# Minibinder design review: C-deglycosylation enzyme beta subunit

The target is the C-deglycosylation enzyme beta subunit from Microbacteriaceae.

Target sequence: MFDRYIIVEDTLRNVEGDDAVTGYAVDTRIGYYRGLGLSMVDFDLEVDGQPIPKDRITFRVHDTDYPATSLGDVYDDRWGFGEAATLIVDQPGGLASGEHEVHYHQRLRISYLPVPSQNDDTKVMSVAG

Starting binder sequence: GFSYERESPNSVTINVPNKNTPAEEINRYVDRVLYYFYYVKGLTKPLKVRLKTKEGEELEFLIAKPDLQ

Backbone model:
């Protein structure tokens, strides 16, 4: 088993709203060395073997939030190589403290290629108590 | 530093110095390797590129012949 690039190590964490933990987040990177427009990006996320529905995910890049379900409609923004984007999962109470397995599959529609470019990454990361 | 190894006629591995290497340096090196294969050696088909760091990070993507820079 070897590390891959598209999950940023040690970035799994709970996130808080006004008075409670409202979910959790993990940082990701684009798997193409020139970056791409956001409309060309798609992905699947699993945590502890559970697929996370897109309608519970917010994609945040350079301080701008997009619903993951509508990335395909974003024609005027890009995701740069090396630039982290945060996937924010709506899950009241977040994740329990301790280790969690994150699996992230990324599909990129690069216009000169006949098929999507695909990468996947799996990392075990800890959430603090 | 950077180096590359040709795995097959249509596949290359690029060794990146470490996980903290700036993205712009990686871009420049990848573009130099693509120029060499496509414009010096005459490659005409897509090239599978694998980037690897000493720390074991790796990333794989498919490239078509780039525009002239």
């Amino acid at each position: 088993m070897f590390d891959r690039y598209i999950i940023v190590e040690d970035t799994l964490r709970n996130v808080e709203g006004d008075d409670a933990v409202t979910g959790y987040a993990v940082d990701t990177r684009i798997g193409y060395y020139r970056g791409l427009g956001l409309s060309m990006v798609d992905f699947d996320l699993e945590v502890d073997g559970q697929p996370i529905p897109k309608d519970r995910i917010t994609f945040r890049v350079h301080d701008t939030d997009y619903p993951a379900t509508s990335l395909g409609d974003v024609y005027d923004d890009r995701w740069g190589f090396g630039e982290a984007a945060t996937l924010i999962v709506d899950q009241p109470g977040g994740l329990a403290s301790g280790e969690h397995e994150v699996h992230y599959h990324q599909r990129l529609r690069i216009s000169y290629l006949p098929v999507p470019s695909q990468n996947d990454d799996t990392k075990v990361m800890s959430v603090a108590g | 530093g950077f180096s590359y190894e040709r795995e097959s006629p249509n596949s290359v591995t690029i060794n990146v110095p470490n996980k903290n290497t700036p993205a712009e340096e990686i871009n420049r090196y990848v573009d130099r390797v693509l120029y060499y294969f496509y414009y010096v050696k005459g490659l005409t088909k897509p090239l599978k590129v694998r980037l690897k760091t000493k720390e074991g990070e790796e990333l794989e993507f498919l490239i078509a012949k780039p525009d002239l820079q």

All structures and binding outcomes here come from computation, not from experiment.

## 1. Val30Phe and Glu58Trp

With the binder mutations Val30Phe and Glu58Trp, predicted binding is essentially unchanged. In helix 1, Phe30 rests against target Tyr33 as valine did. In strand 4, Trp58 gives up a salt bridge to target Arg4 and trades contact with target Phe2 for Tyr5. Elsewhere, binder Lys19 gains a salt bridge to target Glu9, while binder Asp31 loses its hydrogen bond to target Tyr33. Gains and losses may cancel, and the starting design is kept.

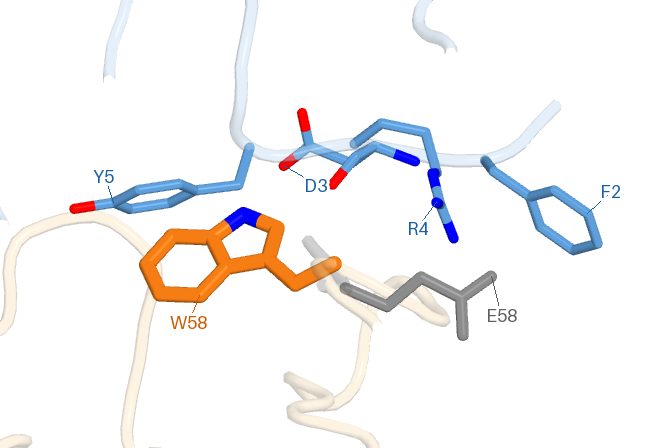
Glu58Trp beside target Phe2, Asp3, Arg4 and Tyr5, with the old side chain gray, the new one orange and target residues blue. The close-ups each come from a single predicted structure, whose polar contacts are dashed; a bond that most other predictions lack is treated as absent in the text.

## 2. Glu60Lys

Computed binding goes down sharply with Glu60Lys. Glu60, in binder strand 4, makes a backbone hydrogen bond with target Asn119, whereas the variant cannot be placed reliably on the target. Charge reversal is a plausible cause, though that bond alone does not explain so large a loss. Glu60 stays.

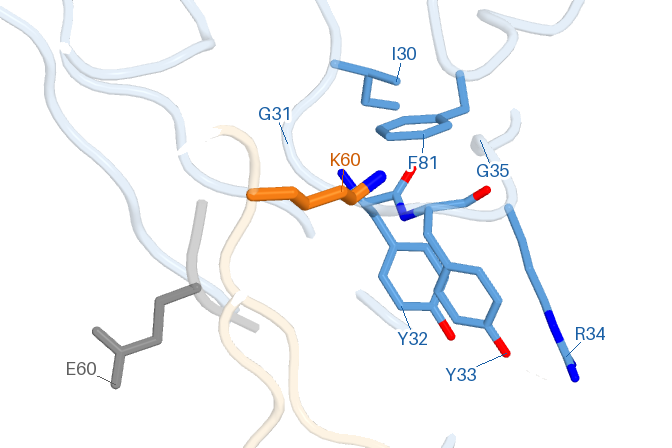
Glu60Lys, overlaid on the earlier design's pose, with target residues Ile30 through Gly35 and Phe81.

## 3. Asn27Gln, Val40Glu and Asp67Met

The variant carrying Asn27Gln, Val40Glu and Asp67Met is a better predicted binder. In helix 1, Gln27 keeps asparagine's contact with target Tyr33, adds a hydrogen bond to that residue's backbone and reaches target Phe81, which binder Leu59 no longer touches. Binder positions 40 and 67 have no persistent target contact before or after. Glutamine's extra reach may help, but its effect is not isolated. All three mutations are carried forward.

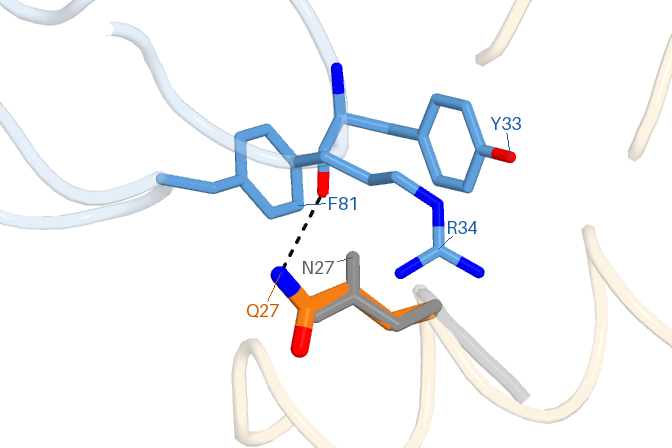
Asn27Gln with target Tyr33, Arg34 and Phe81.

## 4. Ile63Ala

Ile63Ala is computed to be favorable. In binder strand 4, isoleucine lies against target Tyr32 and Tyr33, while alanine only grazes target Tyr112. Binder Gln27 also loses its contact with target Phe81. These losses do not explain the gain, although a smaller side chain might ease crowding beside the tyrosines. Ala63 joins the best design so far.

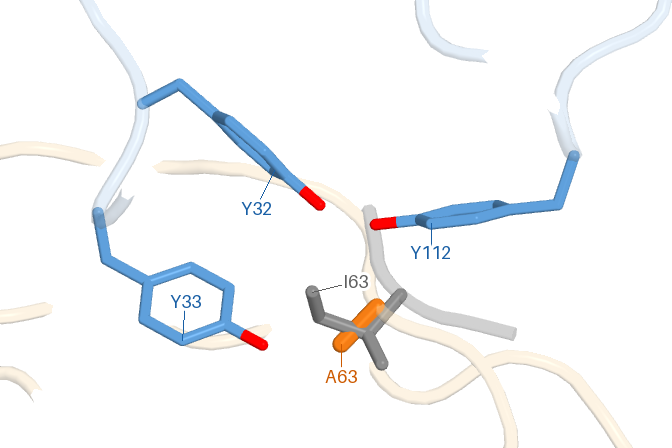
Ile63Ala with target Tyr32, Tyr33 and Tyr112.

## 5. Pro66Met and Met67Asp

The modelled interface improves with Pro66Met and Met67Asp. Neither of these binder loop positions previously held on to the target. Now Met66 leans on target Tyr112, while Asp67 hydrogen-bonds to target Tyr32 and Tyr112, sits against Tyr33 and Arg34, and makes a backbone hydrogen bond with Arg34. Binder Leu34 also meets target Tyr33, and binder Pro46 and Leu62 meet target Pro114.

Asp67 had no lasting contact in the starting design, so its role seems to depend on its neighbors; removing the rigid proline may let the loop settle onto the target. Both mutations are kept.

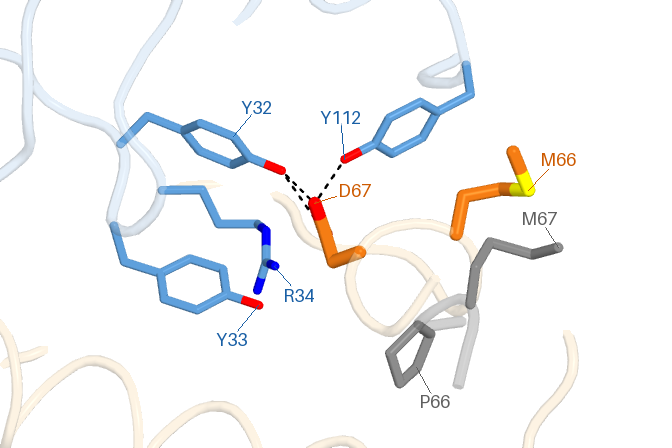
Pro66Met and Met67Asp with target Tyr32, Tyr33, Arg34 and Tyr112, the old binder overlaid on the new pose.

## 6. Val16Ile and Leu62Gln

Predicted binding is reduced by Val16Ile together with Leu62Gln. Binder loop position 16 stays out of the interface with either residue. In strand 4, Leu62 touches target Leu113 and Pro114, but Gln62 keeps only Leu113, and binder Pro46 also leaves Pro114. A polar amide probably suits this nonpolar patch less well than leucine. Neither mutation is retained.

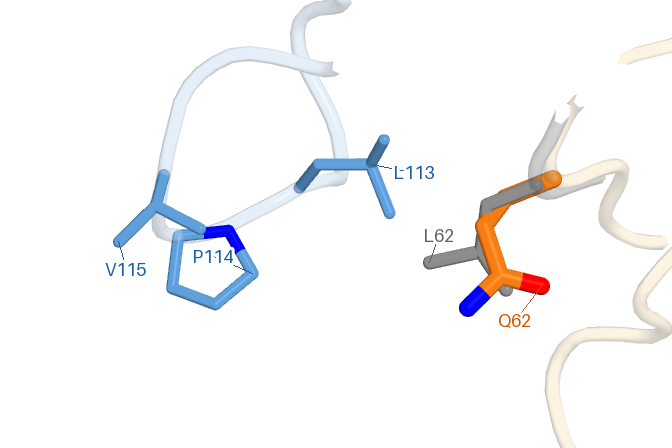
Leu62Gln with target Leu113, Pro114 and Val115.

## 7. Leu62Gln and Ala63Gly

Pairing Leu62Gln with Ala63Gly gives a much poorer predicted binder. The same contacts with target Pro114 disappear, and Gly63 loses alanine's faint touch on target Leu113. The steeper fall than in variant 6 suggests an added cost from glycine, perhaps because its flexibility loosens strand 4, but Ala63Gly is not tested alone. The binder keeps Leu62 and Ala63.

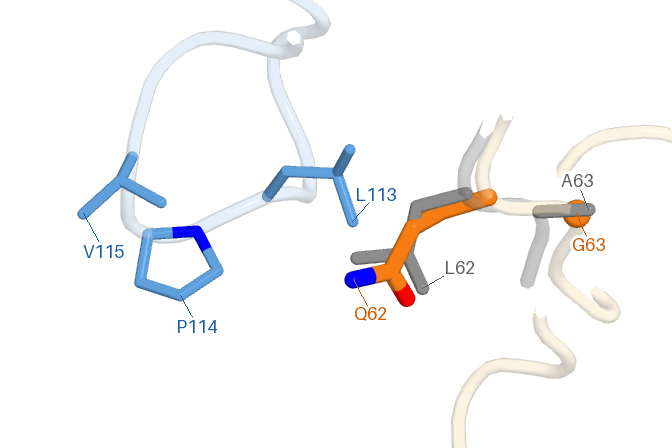
Leu62Gln and Ala63Gly with target Leu113, Pro114 and Val115.

## 8. Gly56Met and Asp67Ile

Computed binding goes up with Gly56Met and Asp67Ile. In strand 4, Met56 loses glycine's marginal contact with target Asp3. Ile67 gives up aspartate's hydrogen bonds to the tyrosines, but nestles against target Tyr32, Tyr33, Arg34 and Tyr112 and preserves the backbone bond with Arg34. A branched hydrocarbon plausibly suits these rings and avoids the cost of burying a charge. Binder Leu59 also gains target Tyr32, while the contacts with target Pro114 vanish, so those appear dispensable. Both mutations go forward, their separate effects unknown.

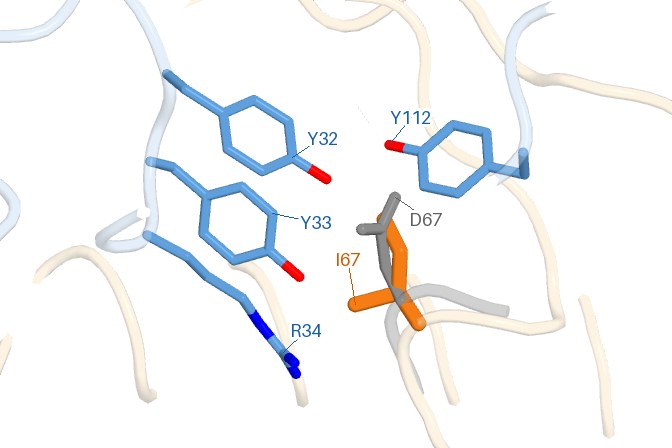
Asp67Ile with target Tyr32, Tyr33, Arg34 and Tyr112.

## 9. Glu58Gln and Glu60Lys

Glu58Gln with Glu60Lys is computed to be strongly unfavorable. In the best design so far, Glu58 touches target Phe2 and forms a salt bridge with Arg4, while Glu60 just brushes target Gly31 and Asn119. The variant has no trustworthy bound arrangement. Glu60Lys did the same by itself in variant 2, so it could account for the result and little can be said about Gln58. Both are discarded.

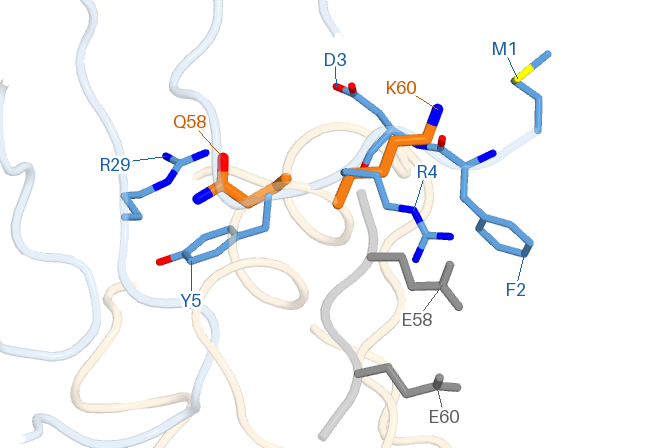
Glu58Gln and Glu60Lys, overlaid on the earlier design's pose, with target Met1 through Tyr5 and Arg29.

## 10. Lys48Tyr

Lys48Tyr greatly reduces predicted binding. Lys48, in binder strand 3, has no regular partner on the target, and tyrosine only skims target Met1. The contacts leave the size of this loss unexplained. Lysine is retained.

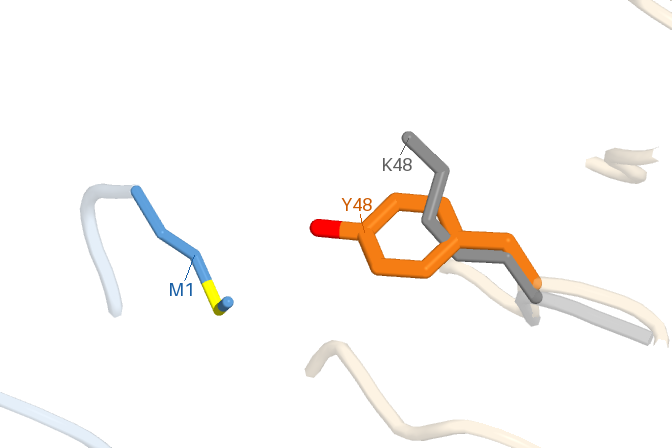
Lys48Tyr with target Met1.

## 11. Val30Met and Asp31Tyr

With Val30Met and Asp31Tyr in helix 1, the modelled interface deteriorates badly. Met30 maintains valine's contact with target Tyr33. Tyr31 lies against target Tyr33 and Arg34, but lacks aspartate's hydrogen bond to the former and salt bridge to the latter. Binder Gln27 rearranges its contacts, and binder Glu57 loses a salt bridge to target Arg29. Removing the charged partner of Arg34 is a likely cause, though the methionine may contribute. Neither mutation is kept.

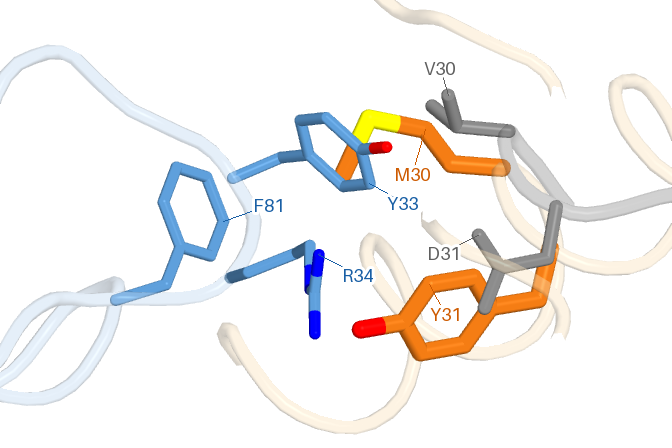
Val30Met and Asp31Tyr with target Tyr33, Arg34 and Phe81.

## 12. Met56Gly and Glu58Met

Predicted binding is improved by Met56Gly and Glu58Met. The restored Gly56 lightly touches target Met1, Phe2 and Asp3. Met58 exchanges glutamate's contact with target Phe2 and salt bridge to Arg4 for side-chain contact and a backbone-to-backbone hydrogen bond with Tyr5. Binder Lys19 gains a salt bridge to target Asp3 and a hydrogen bond to the Arg4 backbone, while binder Glu57 loses target Arg29.

A flexible, nonpolar side chain against the tyrosine ring may help strand 4 pair with the target's N-terminal segment. Both mutations enter the best design so far.

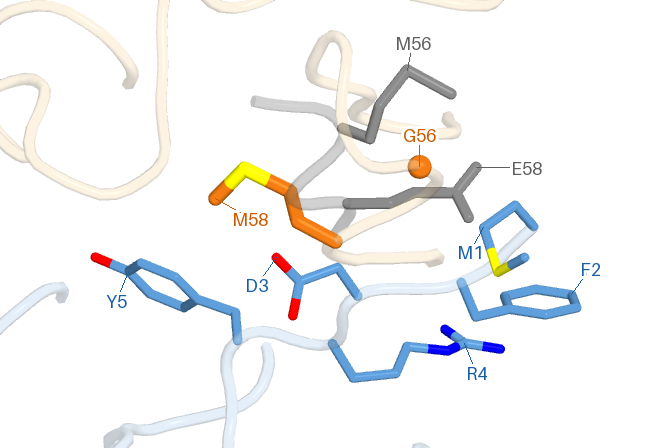
Met56Gly and Glu58Met with target Met1 through Tyr5.

## 13. Leu34Met and Gly56Pro

The Leu34Met and Gly56Pro variant is a far poorer predicted binder. Before the change, Leu34 in helix 1 rests on target Tyr33 and Gly56 borders the target's N-terminus; afterwards, no dependable placement emerges. Proline restricts the backbone and lacks an amide hydrogen, so it could disturb strand pairing, but there are no reliable new contacts to confirm this. Both mutations are dropped.

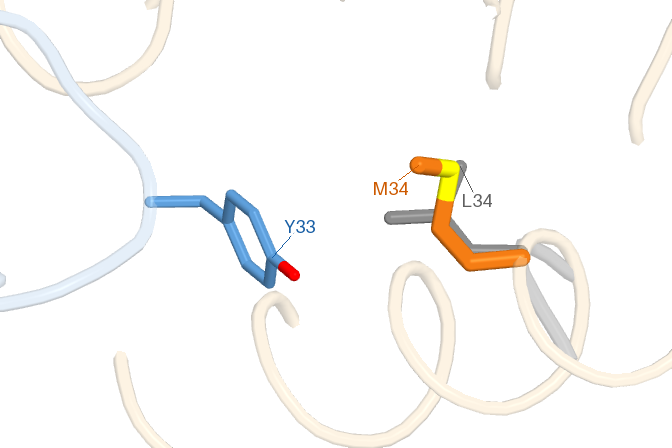
Leu34Met, overlaid on the earlier design's pose, with target Tyr33.

## 14. Lys19Ala and Leu34Met

Computed binding goes down with Lys19Ala and Leu34Met. Binder loop residue Lys19 forms salt bridges with target Asp3 and Glu9, touches Tyr5 and hydrogen-bonds to the Arg4 backbone. Alanine loses all of this, which probably outweighs any relief from the like charge of nearby target Lys123. Met34 still contacts target Tyr33, hinting that proline was the greater problem in variant 13. The binder keeps Lys19 and Leu34.

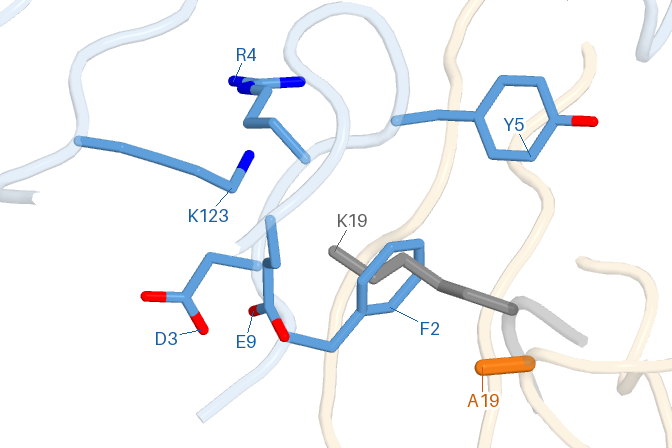
Lys19Ala with target Phe2 through Tyr5, Glu9 and Lys123.

## 15. Glu40Val and Met58Glu

The reversions Glu40Val and Met58Glu are together computed to be unfavorable. Binder position 40, in helix 1, remains without a stable target contact. The binder shifts, with Glu58 touching target Phe2 and pairing its backbone with Arg4 instead of Tyr5. Binder Lys19 loses its links to target Asp3 and Arg4. Read alongside variant 12, this supports methionine at position 58, although neither variant isolates it. Glu40 and Met58 stay.

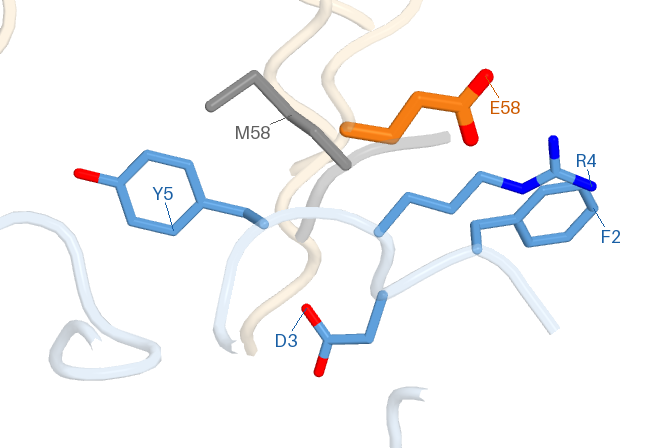
Met58Glu with target Phe2, Asp3, Arg4 and Tyr5.

## 16. Gln27Asn and Phe61Tyr

Predicted binding is severely reduced by Gln27Asn and Phe61Tyr. In the best design so far, Gln27 lies against target Tyr33 and Arg34, and Phe61, in strand 4, against target Tyr32 and Tyr33. The variant's position on the target is too uncertain to assign contacts. Asn27 was tolerated in the starting design, so suspicion falls on the added hydroxyl of Tyr61, which may lack room or a bonding partner. Neither mutation is adopted.

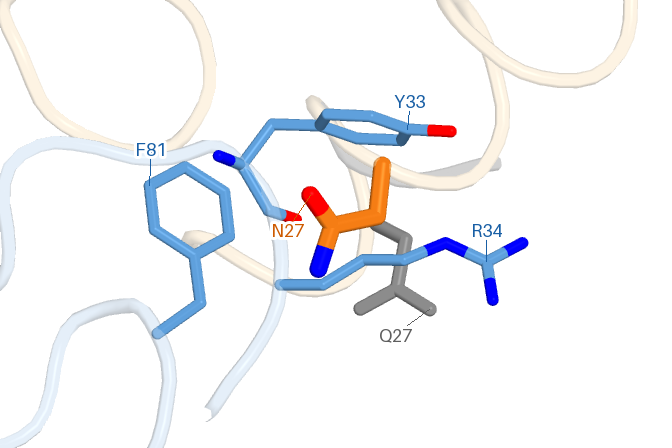
Gln27Asn, overlaid on the earlier design's pose, with target Tyr33, Arg34 and Phe81.

## Final design and what the predictions favor

The best design overall is variant 12, a far better predicted binder than the start, with a confidently modelled interface. It carries Asn27Gln, Val40Glu, Glu58Met, Ile63Ala, Pro66Met and Asp67Ile.

Final binder sequence: GFSYERESPNSVTINVPNKNTPAEEIQRYVDRVLYYFYYEKGLTKPLKVRLKTKEGEMLEFLAAKMILQ

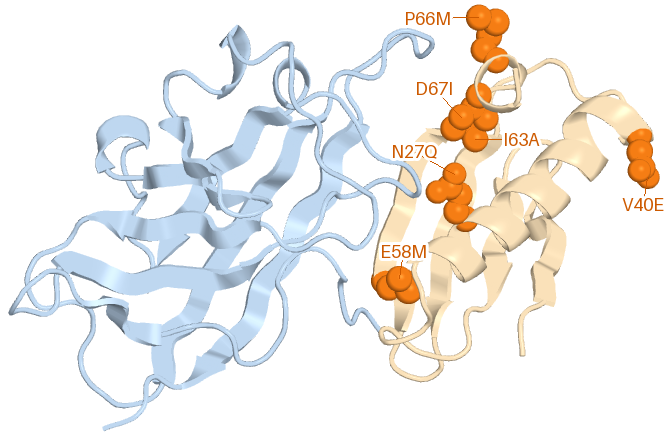
The whole final complex, with the target pale blue, the binder pale orange and side chains that differ from the start as orange spheres.

The predictions favor nonpolar cover for target Tyr32, Tyr33 and Tyr112, supplied by binder Val30, Leu34, Phe61, Met66 and Ile67, with a small alanine at position 63. Beside this cluster, they favor binder Gln27 and an acidic Asp31 facing target Tyr33 and Arg34. Further hydrophobic contact comes from binder Ala23 and Ile26 on target Phe81, and binder Leu62 on target Leu113.

At the target's N-terminus, the models favor backbone pairing through binder positions 57 and 58, with methionine against target Tyr5, and a positive binder Lys19 reaching target Asp3 and Glu9.

The clearest binder mutations to avoid are Glu60Lys and Lys48Tyr, each computed to be strongly unfavorable alone. Ala19, Tyr31, Pro56, Tyr61, Gln62 and Gly63 also appear in poorer predicted binders, though only alongside other mutations.